Editing a nanobody against the THUMP domain of methyltransferase K/L

A leucine juts from a helix just beyond a cluster of aspartates, a greasy spot beside a charged one. It belongs to our target, the THUMP domain of ribosomal RNA large subunit methyltransferase K/L from Photobacterium profundum, and the binder is a nanobody. All structures and binding effects here are model predictions, and experiments might show something different.

Target: TAYRCCLWTRISSRIIQVLSEFTVRDDMDLYLGAAAINWTEYFSNATRIVVDFNGTNREIRNSQYGAMKVKDAIVDRFTKADLRRPNIDREQPDLRIHMRLSGEKGVLGLDM

Starting nanobody: EVQLVESGGGLVQAGGSLRLSCVASGITIKDHLMAWYRQPPGNERDWVATIYKKRKLYADSVKGRFTVSRDNAKNTLYLQMNSLEPEDTATYYCWDYYYDIWGQGTLVTVSS

Co-folded model of the target and the binder:
Amino acid sequence: TAYRCCLWTRISSRIIQVLSEFTVRDDMDLYLGAAAINWTEYFSNATRIVVDFNGTNREIRNSQYGAMKVKDAIVDRFTKADLRRPNIDREQPDLRIHMRLSGEKGVLGLDM
Amino acid sequence: EVQLVESGGGLVQAGGSLRLSCVASGITIKDHLMAWYRQPPGNERDWVATIYKKRKLYADSVKGRFTVSRDNAKNTLYLQMNSLEPEDTATYYCWDYYYDIWGQGTLVTVSS
């Protein structure tokens, strides 16, 4: 079902499974939107992840800060579930989490 | 015993409205991060709306048509659904982030 629900988007010869699209007015929206995803259903804490955050807007002016907020929401979801947090690995990730911000439009997905 | 119980689902014609309720027992939901999800027949569960304190966030597909709210005195979360479309047909679930618990769901069927 995940494959059949995906919006097919090519970024650097990759296919992105879109999980959610929501309004991102500020970092609170970003955190809440990411926190709404039940990350433990998609990958385990043994999975090495990286967050690729592309774009900025009026309130989120730094994509590295944006990536950090998404990562915080993911980590908090694992910690809340009483699990060890997943490792962040920029060089050899098992899974890339994709966030694109265009104005106030946010698209959050998995790079399969 | 901690429970969330959804109600208010049913059959409604396209363009109609429904108000879903999620009654919490065994916990106080004031200021909790809570969300509504929906699971269309034969598909995965999708995020619909989130409330945290006074902040509300919506999936793009329902923005402008659905409103999430909370009544602290009744310990109840609501989802007001207006301008319903057949693609809104799903079982709707409420979720509490703090306790990581789900209700059993309430079925909404929107006919043409």

Numbering is sequential along each chain, with no antibody scheme. Each step edits the parent sequence, meaning the best design so far, and is compared with it.

1. What does phenylalanine in place of Tyr97, in the binder's CDR3, do? It is expected to hurt. The tyrosine lies against the target's Lys80 and hydrogen-bonds to it through its own backbone. Phenylalanine touches Asp76, Arg77 and Lys80 but loses that bond, and binder Asp60 loses its backbone pairing with target Glu21. Removing a hydroxyl seems to shift the fit more widely, and the tyrosine stays.

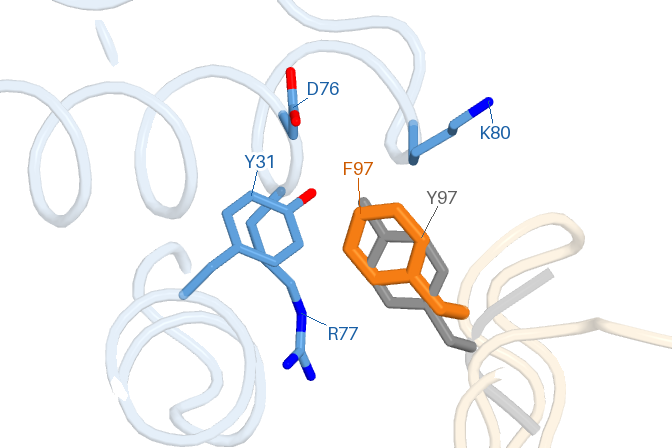
Phenylalanine in place of Tyr97 near Asp76, Arg77 and Lys80, with the old side chain gray, the new one orange and target residues blue. The close-ups each come from a single predicted structure, whose polar contacts are dashed; the text counts only contacts that most of the models share.

2. How about asparagine in place of Thr28, in CDR1? The variant is about as likely to bind as its parent, by the model. Neither residue holds a steady contact with the target, which probably explains the indifference. The parent sequence is unchanged.

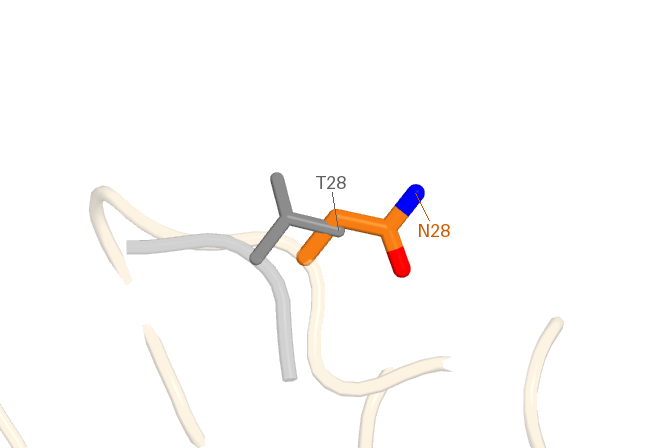
Asparagine in place of Thr28, with no target residue near enough to draw.

3. What comes of aspartate in place of Tyr98, in CDR3? This design is expected to be a stronger binder, and it becomes the parent sequence. The tyrosine offers the target's Lys80 only a backbone hydrogen bond, whereas aspartate forms a salt bridge with it. Binder Asp60 also gains a salt bridge to target Lys105, although Tyr97 gives up its bond to Lys80. Pairing opposite charges is the likely benefit.

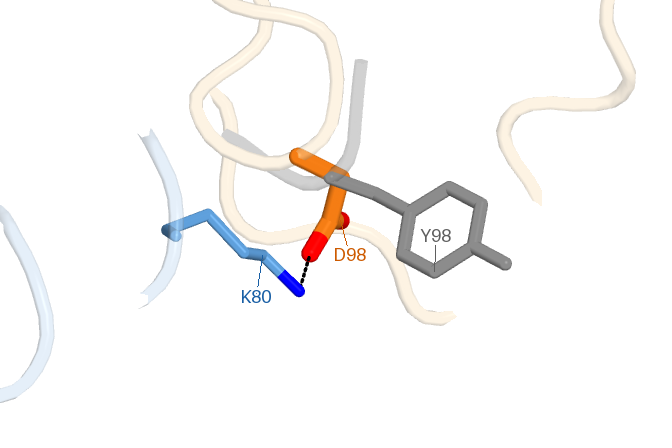
Aspartate in place of Tyr98, beside the target's Lys80.

4. Turning to CDR2, what about tyrosine in place of Arg55? The variant is far less likely to bind, by the model, and is dropped. Arginine, though near the target's like-charged Arg25, bridges to Asp26 and Asp29 while resting on Met28 and Leu32. Tyrosine keeps only the nonpolar contacts. Binder Lys56 loses its bond to target Arg25 and binder Asp100 its salt bridge to Arg77, and new CDR3 contacts with Asn38 and Arg77 apparently cannot compensate.

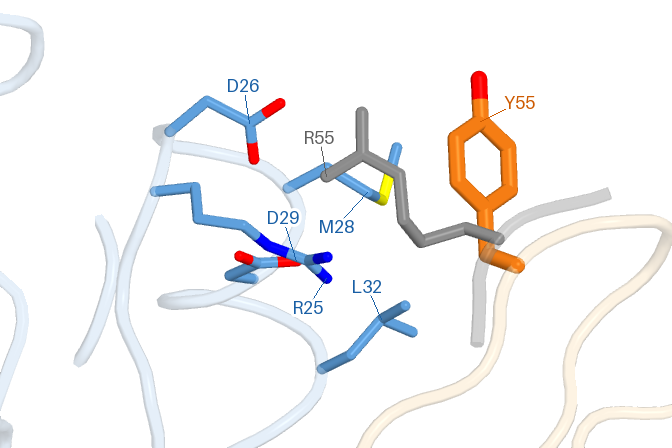
Tyrosine in place of Arg55, among the target's Arg25, Asp26, Met28, Asp29 and Leu32.

5. What happens with valine in place of Tyr52, also in CDR2? It is expected to hurt badly, so the parent sequence stands. The tyrosine ring covers the target's Met28 and Leu32. With valine the model cannot settle on a placement for the nanobody, leaving no new contacts to inspect. A short, branched side chain plausibly falls short of that nonpolar patch.

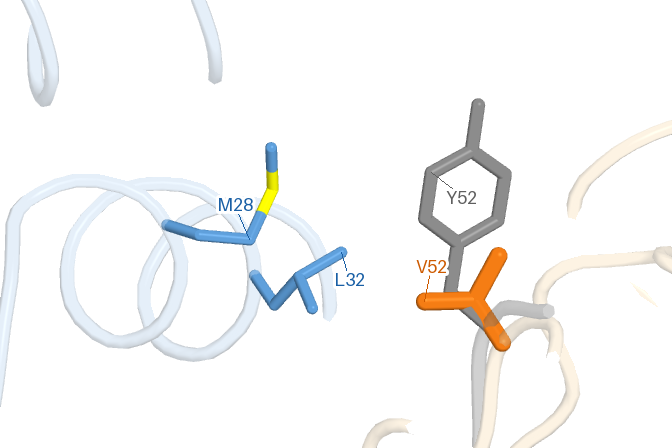
Valine in place of Tyr52, with the target's Met28 and Leu32.

6. And glutamine in place of Leu57, further along CDR2? A much weaker binder is expected, and the edit is discarded. Leucine nestles among the target's Phe22, Asp29 and Leu32. Glutamine retains Leu32 and hydrogen-bonds to the backbone of Thr23, Asp29 and Gly33, but binder Trp47 leaves target Ala36 and binder Asp60 leaves Glu21. The new bonds seem a poor trade for a snug hydrophobic fit.

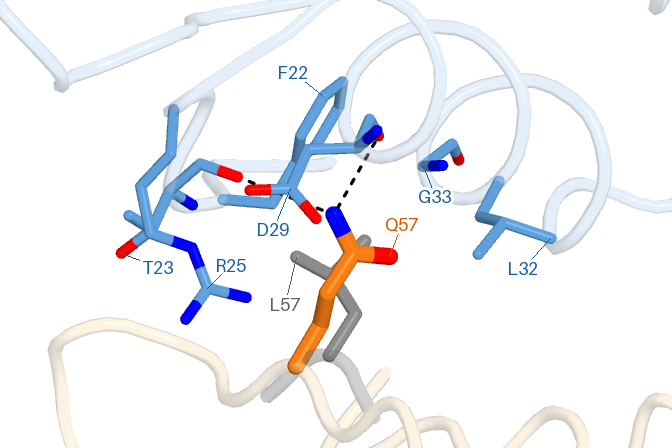
Glutamine in place of Leu57, with the target's Phe22, Thr23, Asp29, Leu32 and Gly33.

7. What if glutamine in place of Leu57 comes together with isoleucine in place of Trp95, in CDR3? The pair is much less likely to bind, by the model, and neither edit is kept. In the parent, Trp95 lies against the target's Ala36; for the variant, no reliable complex emerges. Glutamine is already costly alone, so the isoleucine's share is unknown.

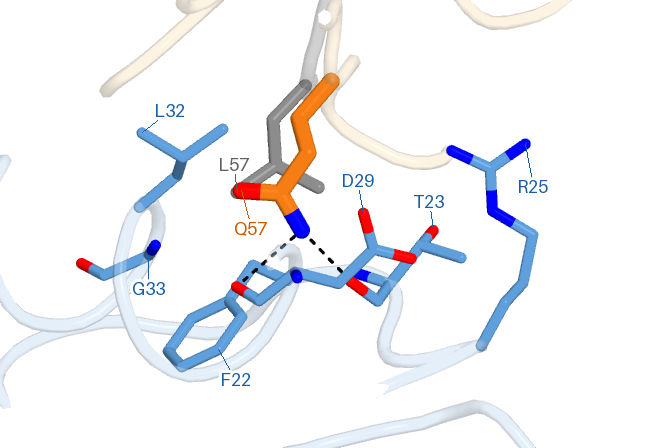
Glutamine in place of Leu57, one of this step's edits, near the target's Phe22, Asp29 and Leu32.

8. How does valine in place of Leu57 fare? It is expected to hurt severely, and leucine remains. The model finds no convincing way to dock this variant. Valine is hydrophobic too, but it is a carbon shorter and branches next to the backbone. Reaching the target's Phe22, Asp29 and Leu32 therefore seems to take the right length and shape as well as greasiness.

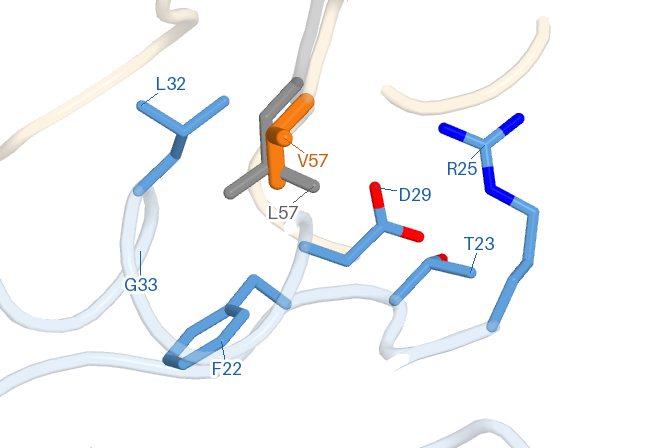
Valine in place of Leu57, near the target's Phe22, Asp29 and Leu32.

9. What follows from tryptophan in place of Leu33, in CDR1, along with aspartate in place of Tyr97? The result is expected to be a far weaker binder and is set aside. In the parent, Leu33 meets the target's Leu32, and Tyr97 leans on Arg77 and Lys80. The variant's binding position is too uncertain to read. Crowding by tryptophan or loss of the tyrosine ring could be responsible, and this step cannot separate them.

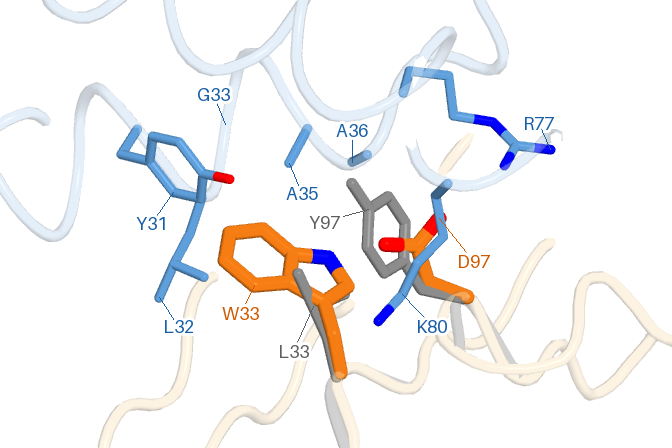
Tryptophan in place of Leu33 and aspartate in place of Tyr97, laid onto the parent's pose near the target's Leu32, Ala36, Arg77 and Lys80.

10. Back in CDR2, what does threonine in place of Lys56 bring? It is expected to help, and the parent sequence now carries it along with Asp98. Both residues make the same hydrogen bond from their backbone to the target's Arg25, so the contacts do not explain the gain. Removing a positive charge in that arginine's neighbourhood is one possibility.

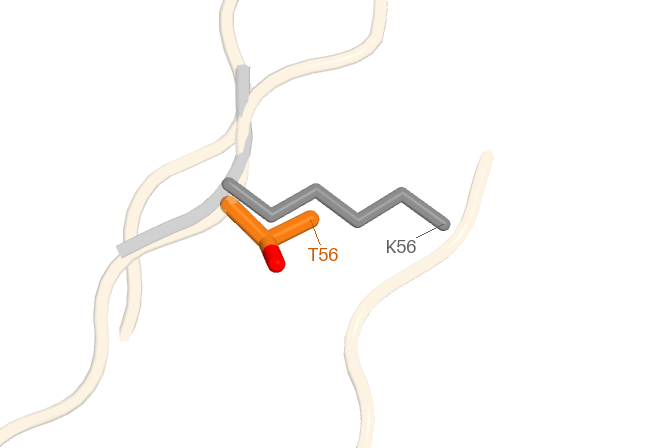
Threonine in place of Lys56, with no target residue close enough to be shown.

11. What is the effect of leucine in place of Tyr52? By the model, this variant is far less likely to bind, and tyrosine is retained. Both side chains touch the target's Leu32, but binder Trp47 now loses target Ser20, and the salt bridge from binder Asp98 to Lys80 opens. Taken with the valine result, this suggests that the broad ring helps seat the whole nanobody.

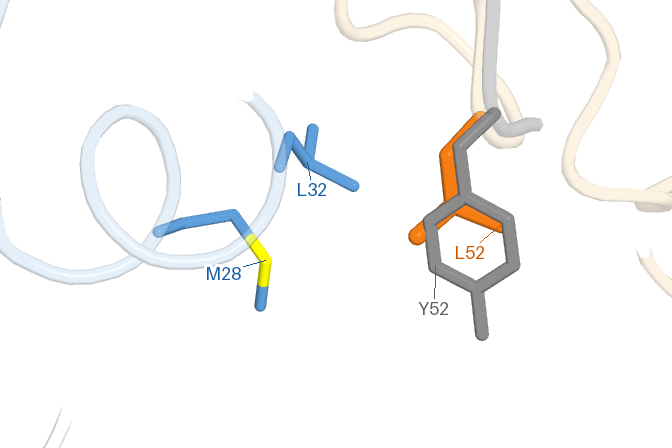
Leucine in place of Tyr52, beside the target's Met28 and Leu32.

12. How does the design respond to aspartate in place of Leu57? It is expected to be a much weaker binder, so the edit goes no further. Aspartate abandons the target's Phe22, Asp29 and Leu32 and hydrogen-bonds to Thr23 instead. Binder Leu33 picks up Ala35, but Trp47 loses Ser20 and Ala36, and Thr56 loses Arg25. As with glutamine and valine, leucine's fit is probably missed, and a negative charge near Asp29 may add to the cost.

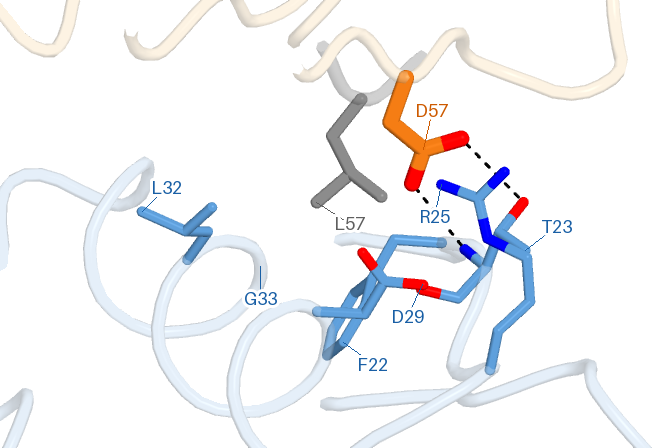
Aspartate in place of Leu57, with the target's Phe22, Thr23, Asp29 and Leu32.

13. What about serine in place of Ala59, in CDR2, combined with asparagine in place of Asp100, in CDR3? Together they make the design more likely to bind, by the model, and both enter the parent sequence. Serine, like alanine, only grazes the target's Glu21. Asparagine preserves the aspartate's hydrogen bond to target Asn38 and also settles against Arg77. The visible change is at position 100, but neither edit is tested alone, so the credit belongs to the pair.

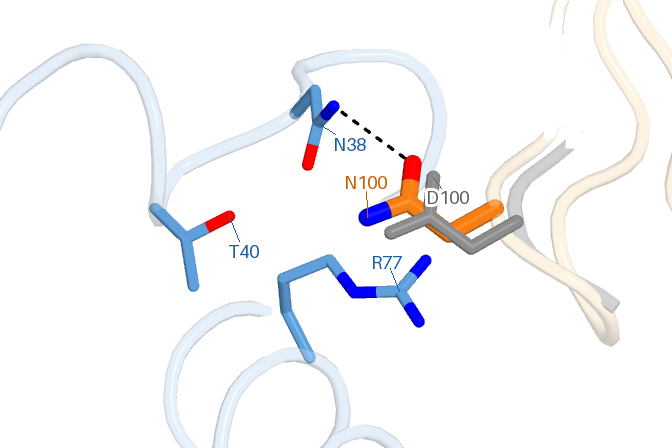
Asparagine in place of Asp100, near the target's Asn38, Thr40 and Arg77.

14. On this updated parent, what does tyrosine in place of Arg55 do? It is expected to hurt, though less sharply than in step 4, and is not adopted. The ring again keeps the target's Met28 and Leu32 while forfeiting the salt bridges to Asp26 and Asp29, and binder Thr56 lets go of Arg25. The same losses in a different background suggest that arginine's role is consistent.

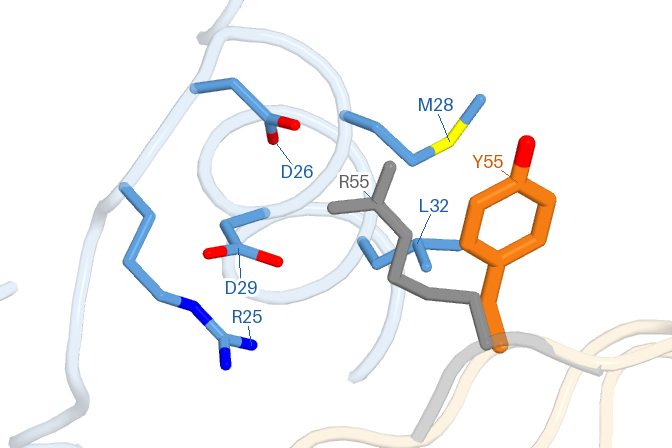
Tyrosine in place of Arg55, shown with the target's Arg25, Asp26, Met28, Asp29 and Leu32.

15. What if leucine in place of Tyr52 accompanies tyrosine in place of Arg55? A weaker binder is expected, and the parent sequence holds. Leu52 still reaches the target's Leu32, but Tyr55 touches only Met28 and has no salt bridges. Binder Leu33 also slips off Leu32, and Thr56 loses Arg25. Moving the aromatic ring along the loop does not appear to replace what the original pair supplies.

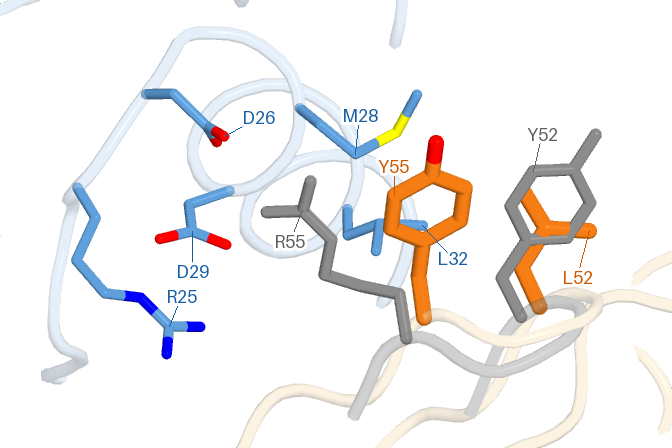
Leucine in place of Tyr52 and tyrosine in place of Arg55, near the target's Asp26, Met28, Asp29 and Leu32.

16. How about lysine in place of Arg55? The variant is less likely to bind, by the model, so arginine stays. Lysine keeps the salt bridges to the target's Asp26 and Asp29 and the contacts with Met28 and Leu32. Yet binder Thr56 loses its bond to Arg25, just as it does with tyrosine. Charge alone seems insufficient, and arginine's longer reach and flat tip may hold the loop in position.

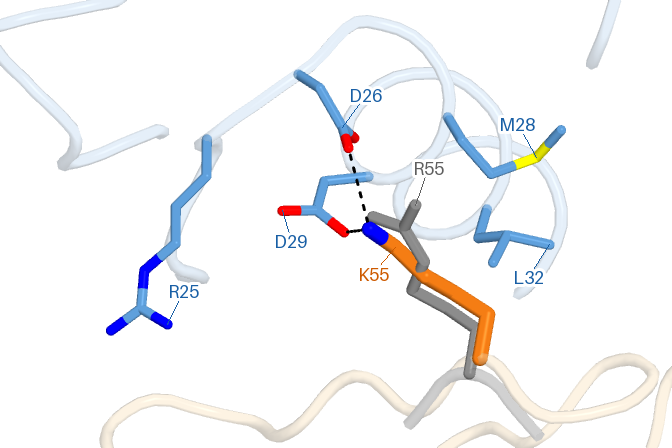
Lysine in place of Arg55, among the target's Arg25, Asp26, Met28, Asp29 and Leu32.

17. What does aspartate in place of Tyr97 do by itself? This edit is expected to hurt and is left out. In this parent, the tyrosine lies along the target's Arg77 and bonds to it through its own backbone. Aspartate trades that for a salt bridge to Lys80, already a partner of binder Asp98. Binder Trp95 moves from Ala36 and Asn38 to Arg77, and Trp47 loses Ser20. The added charge pair apparently does not repay the rearrangement.

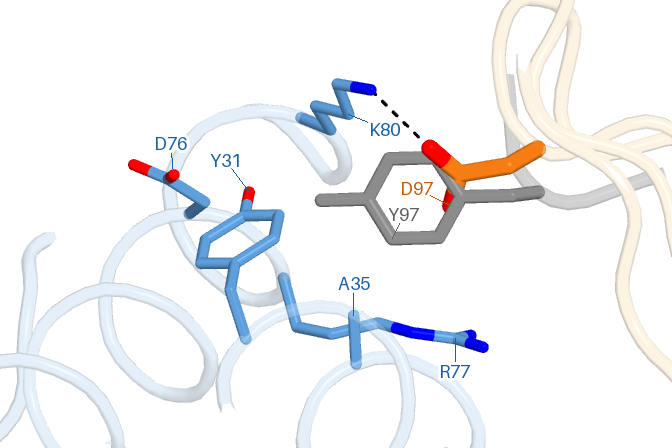
Aspartate in place of Tyr97, with the target's Asp76, Arg77 and Lys80.

18. What happens with tyrosine in place of Asp98 and aspartate in place of Asn100, both starting residues? The design is expected to be a far weaker binder, and both edits are rejected. Neither residue holds a steady contact, so the links from these positions to the target's Lys80, Asn38 and Arg77 vanish. Binder Trp95 again shifts to Arg77, and Trp47 loses Ser20. This agrees with steps 3 and 13, though the loss cannot be divided between the edits.

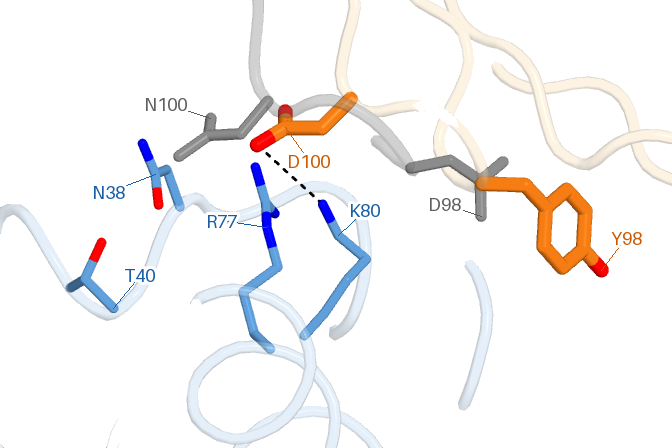
Tyrosine in place of Asp98 and aspartate in place of Asn100, near the target's Asn38, Arg77 and Lys80.

The best design overall comes from step 13 and differs from the start at Thr56, Ser59, Asp98 and Asn100. It is expected to be a far stronger binder than the starting nanobody, and the model is confident of its interface.

Final nanobody: EVQLVESGGGLVQAGGSLRLSCVASGITIKDHLMAWYRQPPGNERDWVATIYKKRTLYSDSVKGRFTVSRDNAKNTLYLQMNSLEPEDTATYYCWDYDYNIWGQGTLVTVSS

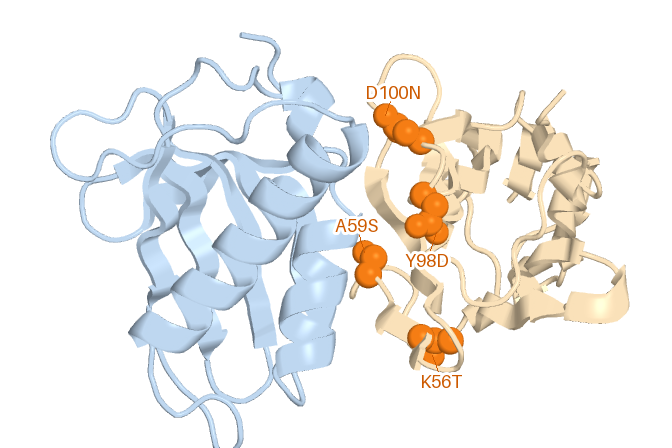
The final complex, with the target pale blue, the binder pale orange and the side chains that differ from the start as orange spheres.

So what does this target want? The predictions favor a close-fitting cover over its Leu32 and nearby Phe22 and Met28, built from the binder's aromatic Tyr52, Leu57 and the long arm of Arg55, with Leu33 alongside. That arginine also pairs with the target's Asp26 and Asp29. Next door, threonine is preferred to lysine at binder position 56, whose backbone holds target Arg25.

In CDR3, the predictions favor tyrosine at 97 against the target's Arg77, an acid at 98 for Lys80, and a neutral amide at 100 by Asn38, the last supported only in company with Ser59. Binder Trp95 and framework residues Tyr37, Trp47, Asp60 and Lys63 complete the interface along the target's Ser20 to Thr23, Ala36, Asn38 and Lys105, though none is edited alone.

They argue against smaller aliphatic residues at binder position 52, shorter or polar ones at 57, tyrosine or even lysine at 55, and phenylalanine or aspartate at 97. A new hydrogen bond or salt bridge tends not to pay here when it displaces a side chain that already fits.